The target is a transcription regulator PadR N-terminal domain-containing protein.

Target sequence: MAKQNYLGEFELMVLLTIARLGEEAYGVPLARELTAMRGRDVAVGSVYAALERLEDKGLISSTLGEATPERGGRAKRYFRITEQGLRSVHETREVLNKLWGSLPLPGETTL

Starting binder sequence: SALSAEELAAAKGFRRFMNNFLNPVLELVERRRAGNSDDGDPDADFVASLATSSLRAFFRLLARRFGLSEDFFDDDDE

Computed backbone of the complex, before any changes:
Amino acid sequence: MAKQNYLGEFELMVLLTIARLGEEAYGVPLARELTAMRGRDVAVGSVYAALERLEDKGLISSTLGEATPERGGRAKRYFRITEQGLRSVHETREVLNKLWGSLPLPGETTL
Amino acid sequence: SALSAEELAAAKGFRRFMNNFLNPVLELVERRRAGNSDDGDPDADFVASLATSSLRAFFRLLARRFGLSEDFFDDDDE
Repeated sequence: MAKQNYLGEFELMVLLTIARLGEEAYGVPLARELTAMRGRDVAVGSVYAALERLEDKGLISSTLGEATPERGGRAKRYFRITEQGLRSVHETREVLNKLWGSLPLPGETTL
Repeated sequence: SALSAEELAAAKGFRRFMNNFLNPVLELVERRRAGNSDDGDPDADFVASLATSSLRAFFRLLARRFGLSEDFFDDDDE
């Protein structure tokens, strides 16, 4: 099974977070959400490194918004999940569901 | 062989992750792409750290049960 088509744990959470945030997927809101998900004190730089890798893979894309005086003249960098990113989430979901269904569950699992 | 109590909890946690986070997010994305309202369901939101813990526990279960390396589901630069 080729690993290239499946997302790691953090990659999956990053893509889902970007997709959930929609037009709010930028700067501090995004970094806050991703840092909280790590569940430990993680440097913001490592979060941005992960975003760069995902963009290099074509799973997300980014654009710069306009700089505004209210934000000290700095532009927001907005992130969006790409079609390839969405396909990777769906493929990962299908694999995880298949593996889950192969587990020897006790028969009446009601979740 | 049968799942341990810890493994069963991880499988149940994954089901909750699917139902309360992953599936609702995908449905939200589909509504936005269709031009519908993006007014999300508050019950579909999931605390981010709980979602991560559930997924992490499930990946550990899968690695043990299917003989995968512990880092099979890890990101490349861990």

All structures and effects described here come from computation, and none has been measured in an experiment.

## Mutant 1

Problem: The starting binder is the first reference. What does T52R, in helix 3, do?

Solution: The modelled interaction is about as strong as before, so the reference stays. Like threonine, arginine rests against target M37 and hydrogen-bonds to its backbone. It adds a salt bridge to target E9, but binder A48 leaves M37, possibly offsetting the gain.

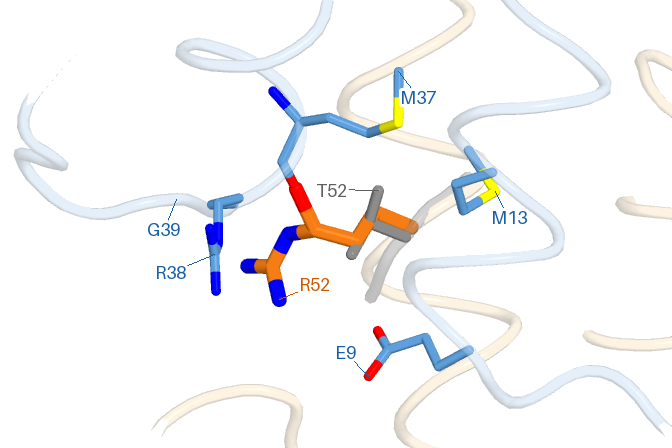
T52R near target E9, M37 and R38, with the old side chain gray, the new one orange and target residues blue. Here and below, any dashes link polar atoms that lie close in one sampled model; only those that persist from model to model count as bonds in the text.

## Mutant 2

Problem: How do L3F, in the N-terminal loop, and R15L, in helix 1, fare together?

Solution: They are predicted to destabilize the complex. Binder position 3 slides from target L103 and P104 to P104 and P106, while position 15 still meets target W100. The binder also shifts its pose, and neither change can be blamed alone.

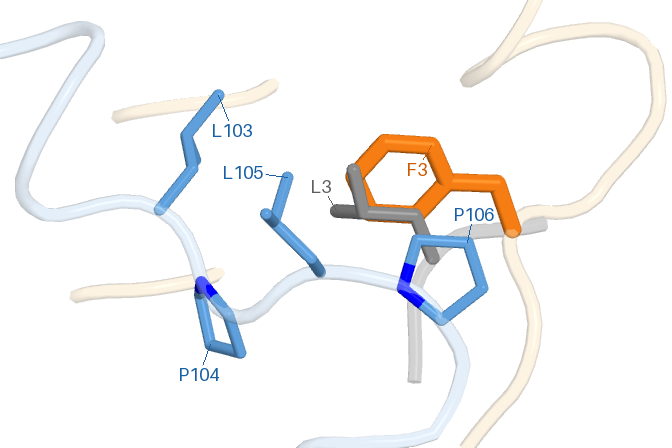
L3F beside target residues L103 to P106.

## Mutant 3

Problem: What follows from combining L3K with N23A in helix 1?

Solution: The modelled interaction gets much weaker. Lysine gives up the leucine's nonpolar contacts with target L103 and P104, and alanine cannot make the asparagine's hydrogen bond to target R93. Either loss could matter.

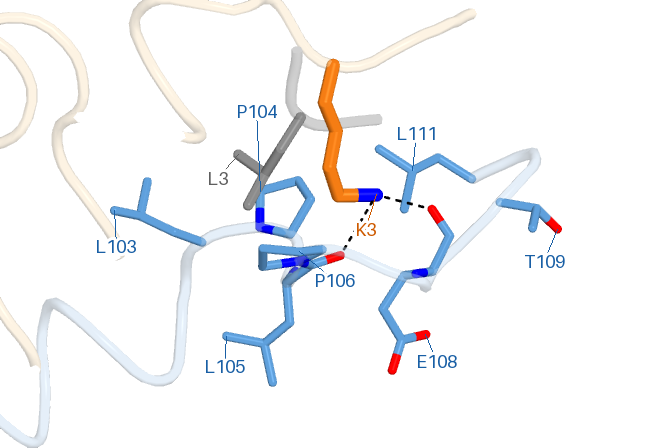
L3K with the target segment around L103 and P104.

## Mutant 4

Problem: G40A alters a binder loop, and A44D alters helix 2. What is their joint effect?

Solution: The pair is predicted to stabilize the complex, and this mutant becomes the reference. Neither position steadily touches the target before or after. Binder A51 gains contact with target M13, while binder T52 loses its hydrogen bond to target M37. These contacts leave the gain unexplained, and its cause may be indirect.

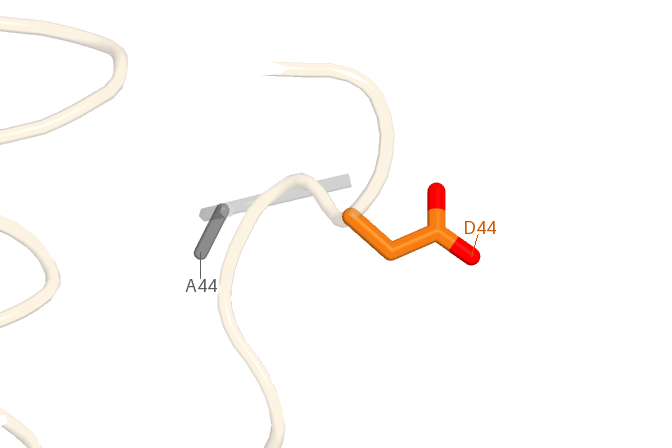
A44D, with the old binder laid onto the new pose and no target residue close enough to draw.

## Mutant 5

Problem: What happens with A2V, near the N-terminus, and R33N, in helix 1?

Solution: Predicted stability hardly moves, and neither change is kept. Binder R33 forms a salt bridge with target E83 and lies against target L86, whereas asparagine only grazes L86. Position 2 loses a marginal contact with target P104. The salt bridge appears dispensable in this combination.

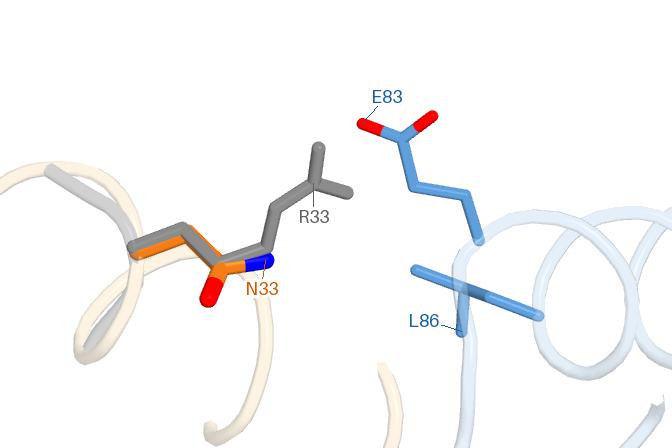
R33N opposite target E83 and L86.

## Mutant 6

Problem: How does the complex respond to L22D and L28W, both in helix 1?

Solution: The modelled interaction becomes far weaker, and the binder cannot be placed reliably. In the reference, binder L22 nestles among target L12, L16 and R93, and binder L28 meets target R20. Burying a charge beside leucines is a plausible cause, though the bulky tryptophan may contribute.

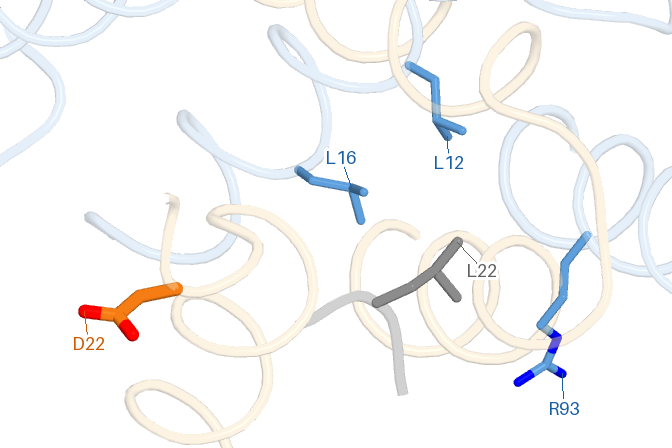
L22D laid onto the earlier design's pose, among target L12, L16 and R93.

## Mutant 7

Problem: What do S1Y, at the N-terminus, and L26I, in helix 1, do together?

Solution: They are predicted to destabilize the complex greatly. Position 1 only brushes target P104 either way. Isoleucine keeps the leucine's contact with target V89 but trades H90 for R93. Branching close to the backbone may fit this helical site poorly, although L26I is not tested alone.

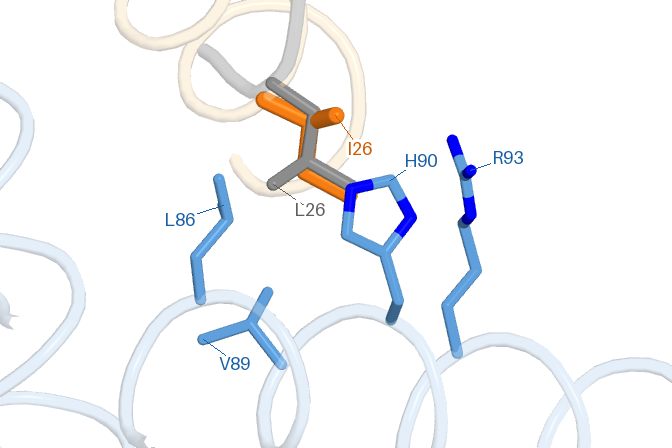
L26I against target V89, H90 and R93.

## Mutant 8

Problem: A11Y and F17W enlarge two side chains in helix 1. What results?

Solution: The result is a much weaker modelled interaction. Alanine's backbone hydrogen-bonds to target W100; tyrosine also bonds to W100 and packs against it and L105. Tryptophan adds target L16 to the phenylalanine's partners, L12 and M13. However, binder A48, A51 and L55 each lose a contact, suggesting that the added bulk displaces other packing.

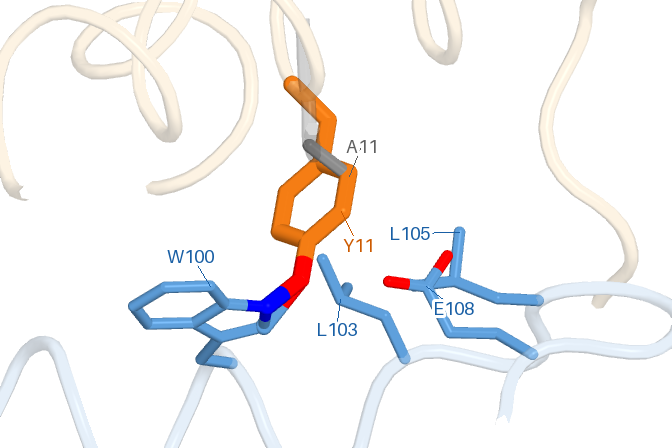
A11Y near target W100, L103 and L105.

## Mutant 9

Problem: What does R33L do on its own?

Solution: It is predicted to destabilize the complex severely. The salt bridge to target E83 disappears, and leucine scarcely reaches target L86. Since the mutant carrying R33N tolerates similar losses, the trouble may lie in putting a hydrophobic group at a site suited to a polar one.

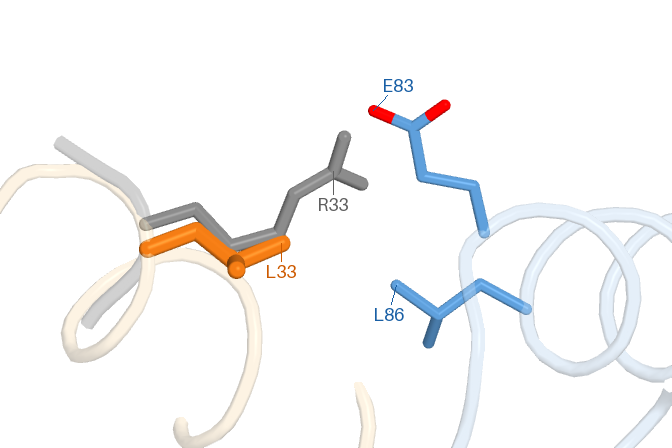
R33L beside target E83 and L86.

## Mutant 10

Problem: How does F58L, in helix 3, affect the complex?

Solution: The modelled interaction weakens sharply. Phenylalanine lies against target L96 and W100, while leucine makes no lasting target contact. This single change suggests that hydrophobic character is insufficient here without the ring's reach and broad face.

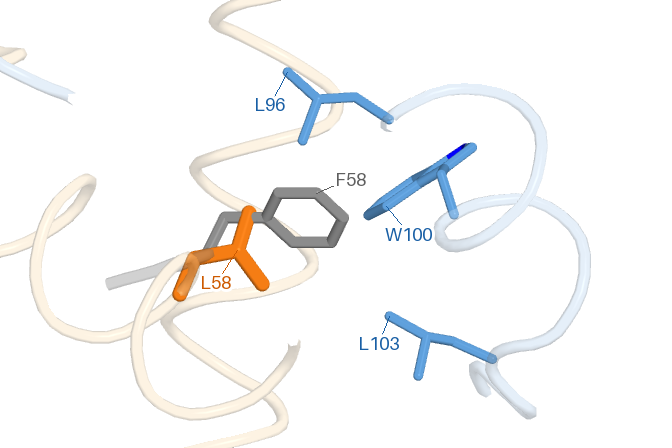
F58L facing target L96, W100 and L103.

## Mutant 11

Problem: What comes of pairing S1I with F59H in helix 3?

Solution: The modelled interaction gets weaker. Position 1 still just skims target P104. Binder F59 contacts target G8, E9 and L96; histidine hydrogen-bonds to target Y6 and E9 but leaves G8 and L96. The polar bonds may not repay the lost packing, though the two changes are not separated.

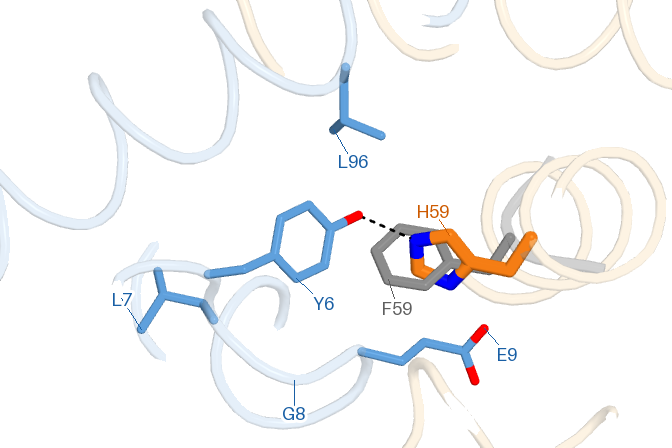
F59H among target Y6, G8, E9 and L96.

## Mutant 12

Problem: What is the effect of A11V alone?

Solution: Valine is predicted to destabilize the complex. It touches target W100 and L105, but the alanine's backbone hydrogen bond to W100 goes, and binder L3 leaves target L103. A larger side chain may crowd this corner, and valine generally suits helices less well than alanine.

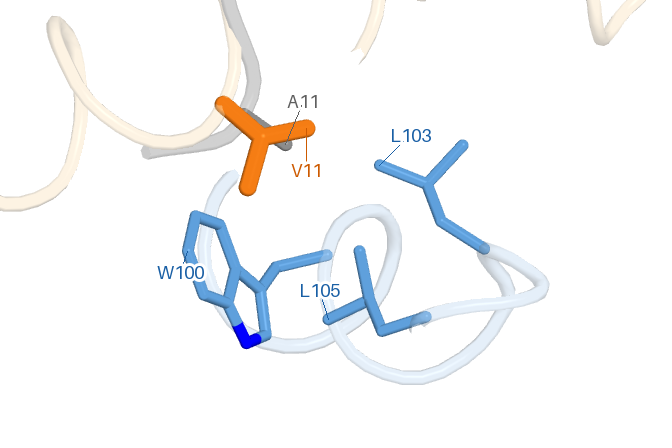
A11V next to target W100, L103 and L105.

## Mutant 13

Problem: R33F puts an aromatic ring in helix 1. How does it fare?

Solution: The modelled interaction is far weaker. Phenylalanine preserves the packing against target L86 but cannot pair with target E83. Together with R33L, this suggests that the position disfavors hydrophobic side chains even when they reach L86.

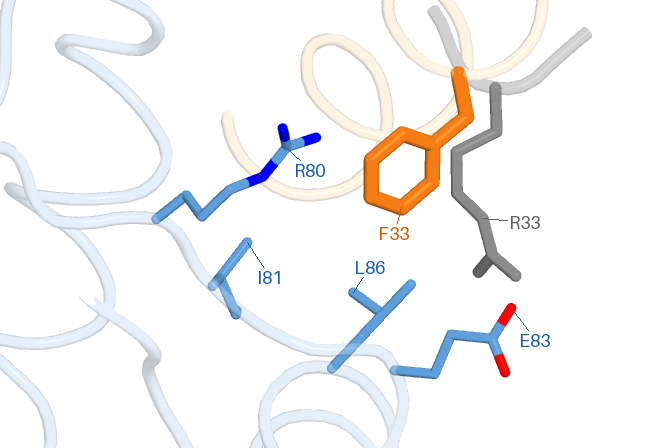
R33F with target R80, I81, E83 and L86.

## Mutant 14

Problem: How does A11I compare with the reference?

Solution: It weakens the modelled interaction. Like valine, isoleucine exchanges the backbone hydrogen bond to target W100 for packing against W100 and L105. Binder L3 now loses both target L103 and P104, again consistent with limited room at position 11.

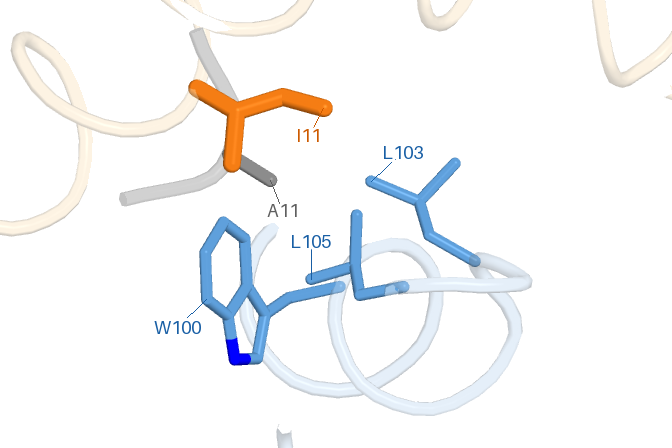
A11I alongside target W100, L103 and L105.

## Mutant 15

Problem: What happens when L3M accompanies L55I in helix 3?

Solution: A large destabilization of the complex is predicted. Methionine meets target L105 instead of L103 and P104. Isoleucine retains target E9 but loses the leucine's contacts with L12 and M13. Side-chain shape probably matters at this nonpolar patch, but the cost cannot be divided between the changes.

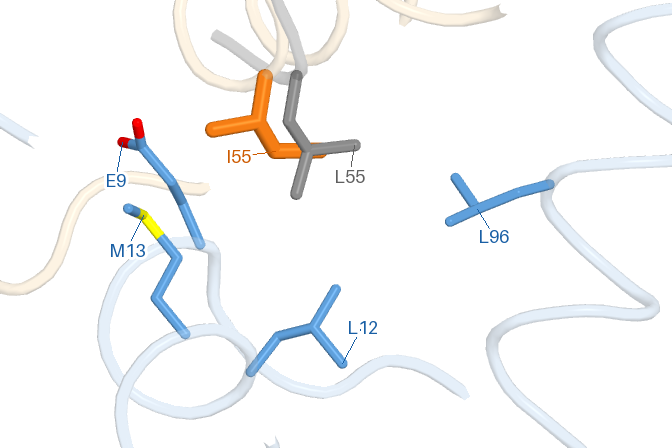
L55I near target E9, L12 and M13.

## Mutant 16

Problem: R56K exchanges one positive side chain for another in helix 3. What follows?

Solution: The modelled interaction gets weaker. Arginine lies against target E9, whereas lysine loses that contact and sits near the positive target R38. Repulsion may therefore replace a useful contact, even though the binder's charge is the same.

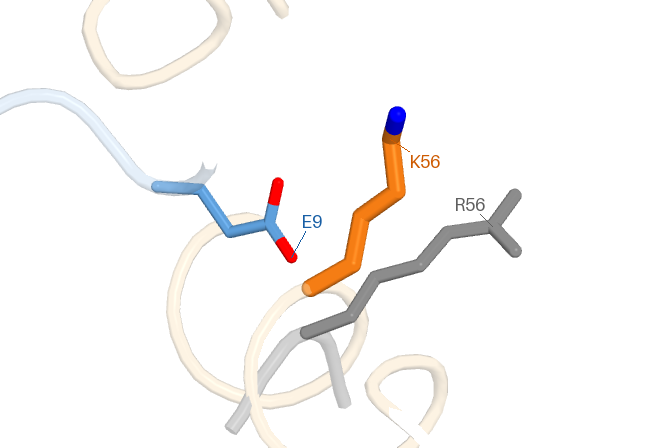
R56K shown with target E9.

## Mutant 17

Problem: What does D75G do in the C-terminal loop?

Solution: Predicted stability is essentially unchanged, so the reference stays. The aspartate's salt bridge with target K57 is lost, and glycine only brushes target G8 and E11. That bridge seems to contribute little overall, as is common for exposed charge pairs.

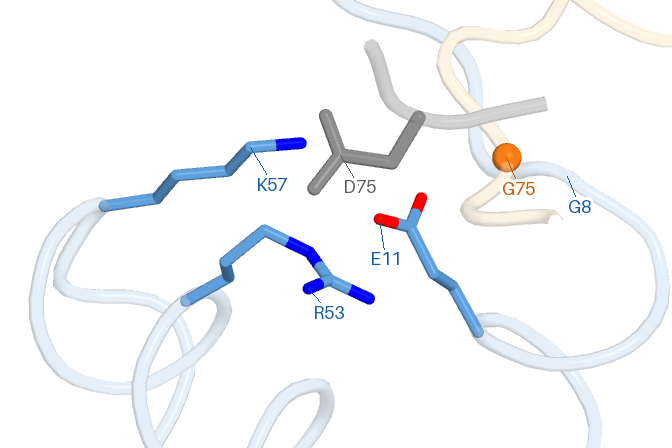
D75G near target G8, E11 and K57.

## Mutant 18

Problem: What does the neighboring change, D74G, do?

Solution: It is predicted to stabilize the complex and joins G40A and A44D in the reference. A backbone hydrogen bond to target K3 gives way to one with the backbone of target Y6. Elsewhere, binder T52 regains hydrogen bonding to target M37. Glycine's flexibility may let the loop settle better, and removing a charge from this acidic tail may also help.

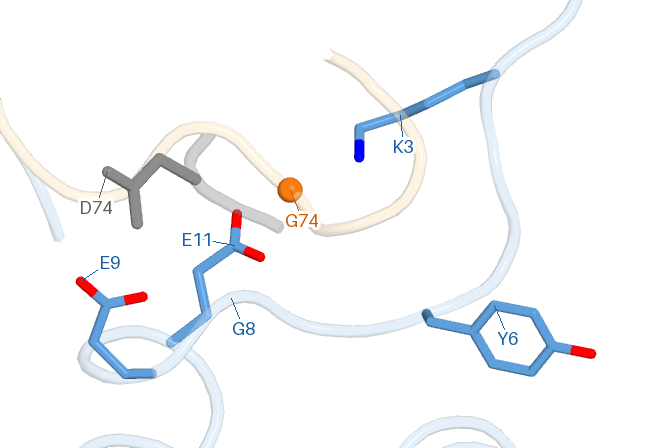
D74G with target K3, Y6, E9 and E11.

## Mutant 19

Problem: How do N36E and D43I, in the loop after helix 1, affect the new reference?

Solution: The modelled interaction holds about level, and the pair is not kept. Position 36 has no steady target contact either way. Isoleucine gains packing against target R20, and binder D45 forms a salt bridge with the same residue, without an evident net benefit.

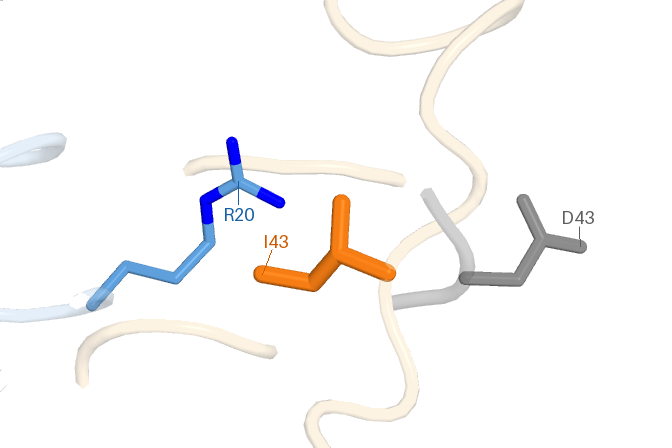
D43I beside target R20.

## What the target wants

The best design is mutant 18, which carries G40A, A44D and D74G. Its interface is confidently modelled, and it is predicted to form a more stable complex than the starting binder.

Final binder sequence: SALSAEELAAAKGFRRFMNNFLNPVLELVERRRAGNSDDADPDDDFVASLATSSLRAFFRLLARRFGLSEDFFGDDDE

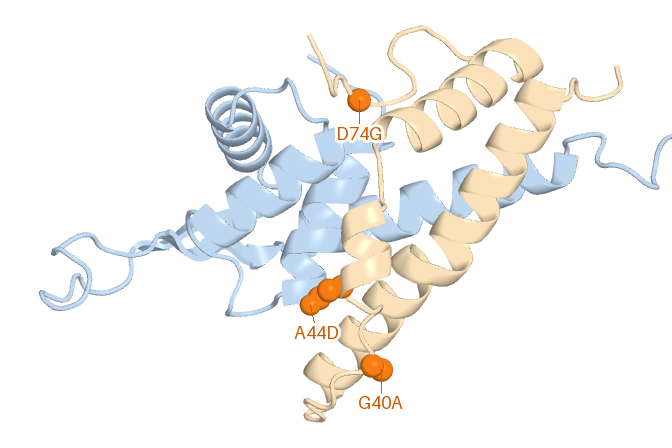
The whole final complex, with the target pale blue, the binder pale orange and side chains that differ from the start as orange spheres.

The predictions favor closely fitted hydrophobic side chains on binder helices 1 and 3, covering the target surface around L12, M13, L16, V89, L96 and W100. The clearest case is the ring of binder F58. Paired changes give less direct support for keeping leucine at binder positions 3, 22, 26 and 55, phenylalanine at 17 and 59, and the hydrogen-bonding asparagine at 23.

Around this core, the predictions favor a small alanine at binder position 11, a polar residue at 33, arginine at 56 beside target E9, glycine at 74 beside target Y6, and the binder pair A40 and D44. They argue against bulk at 11, hydrophobic residues at 33, a smaller side chain at 58 and, more tentatively, charge at 22 or isoleucine in place of the helical leucines. Extra contacts alone are a poor guide, since a side chain that gains them can cost packing elsewhere.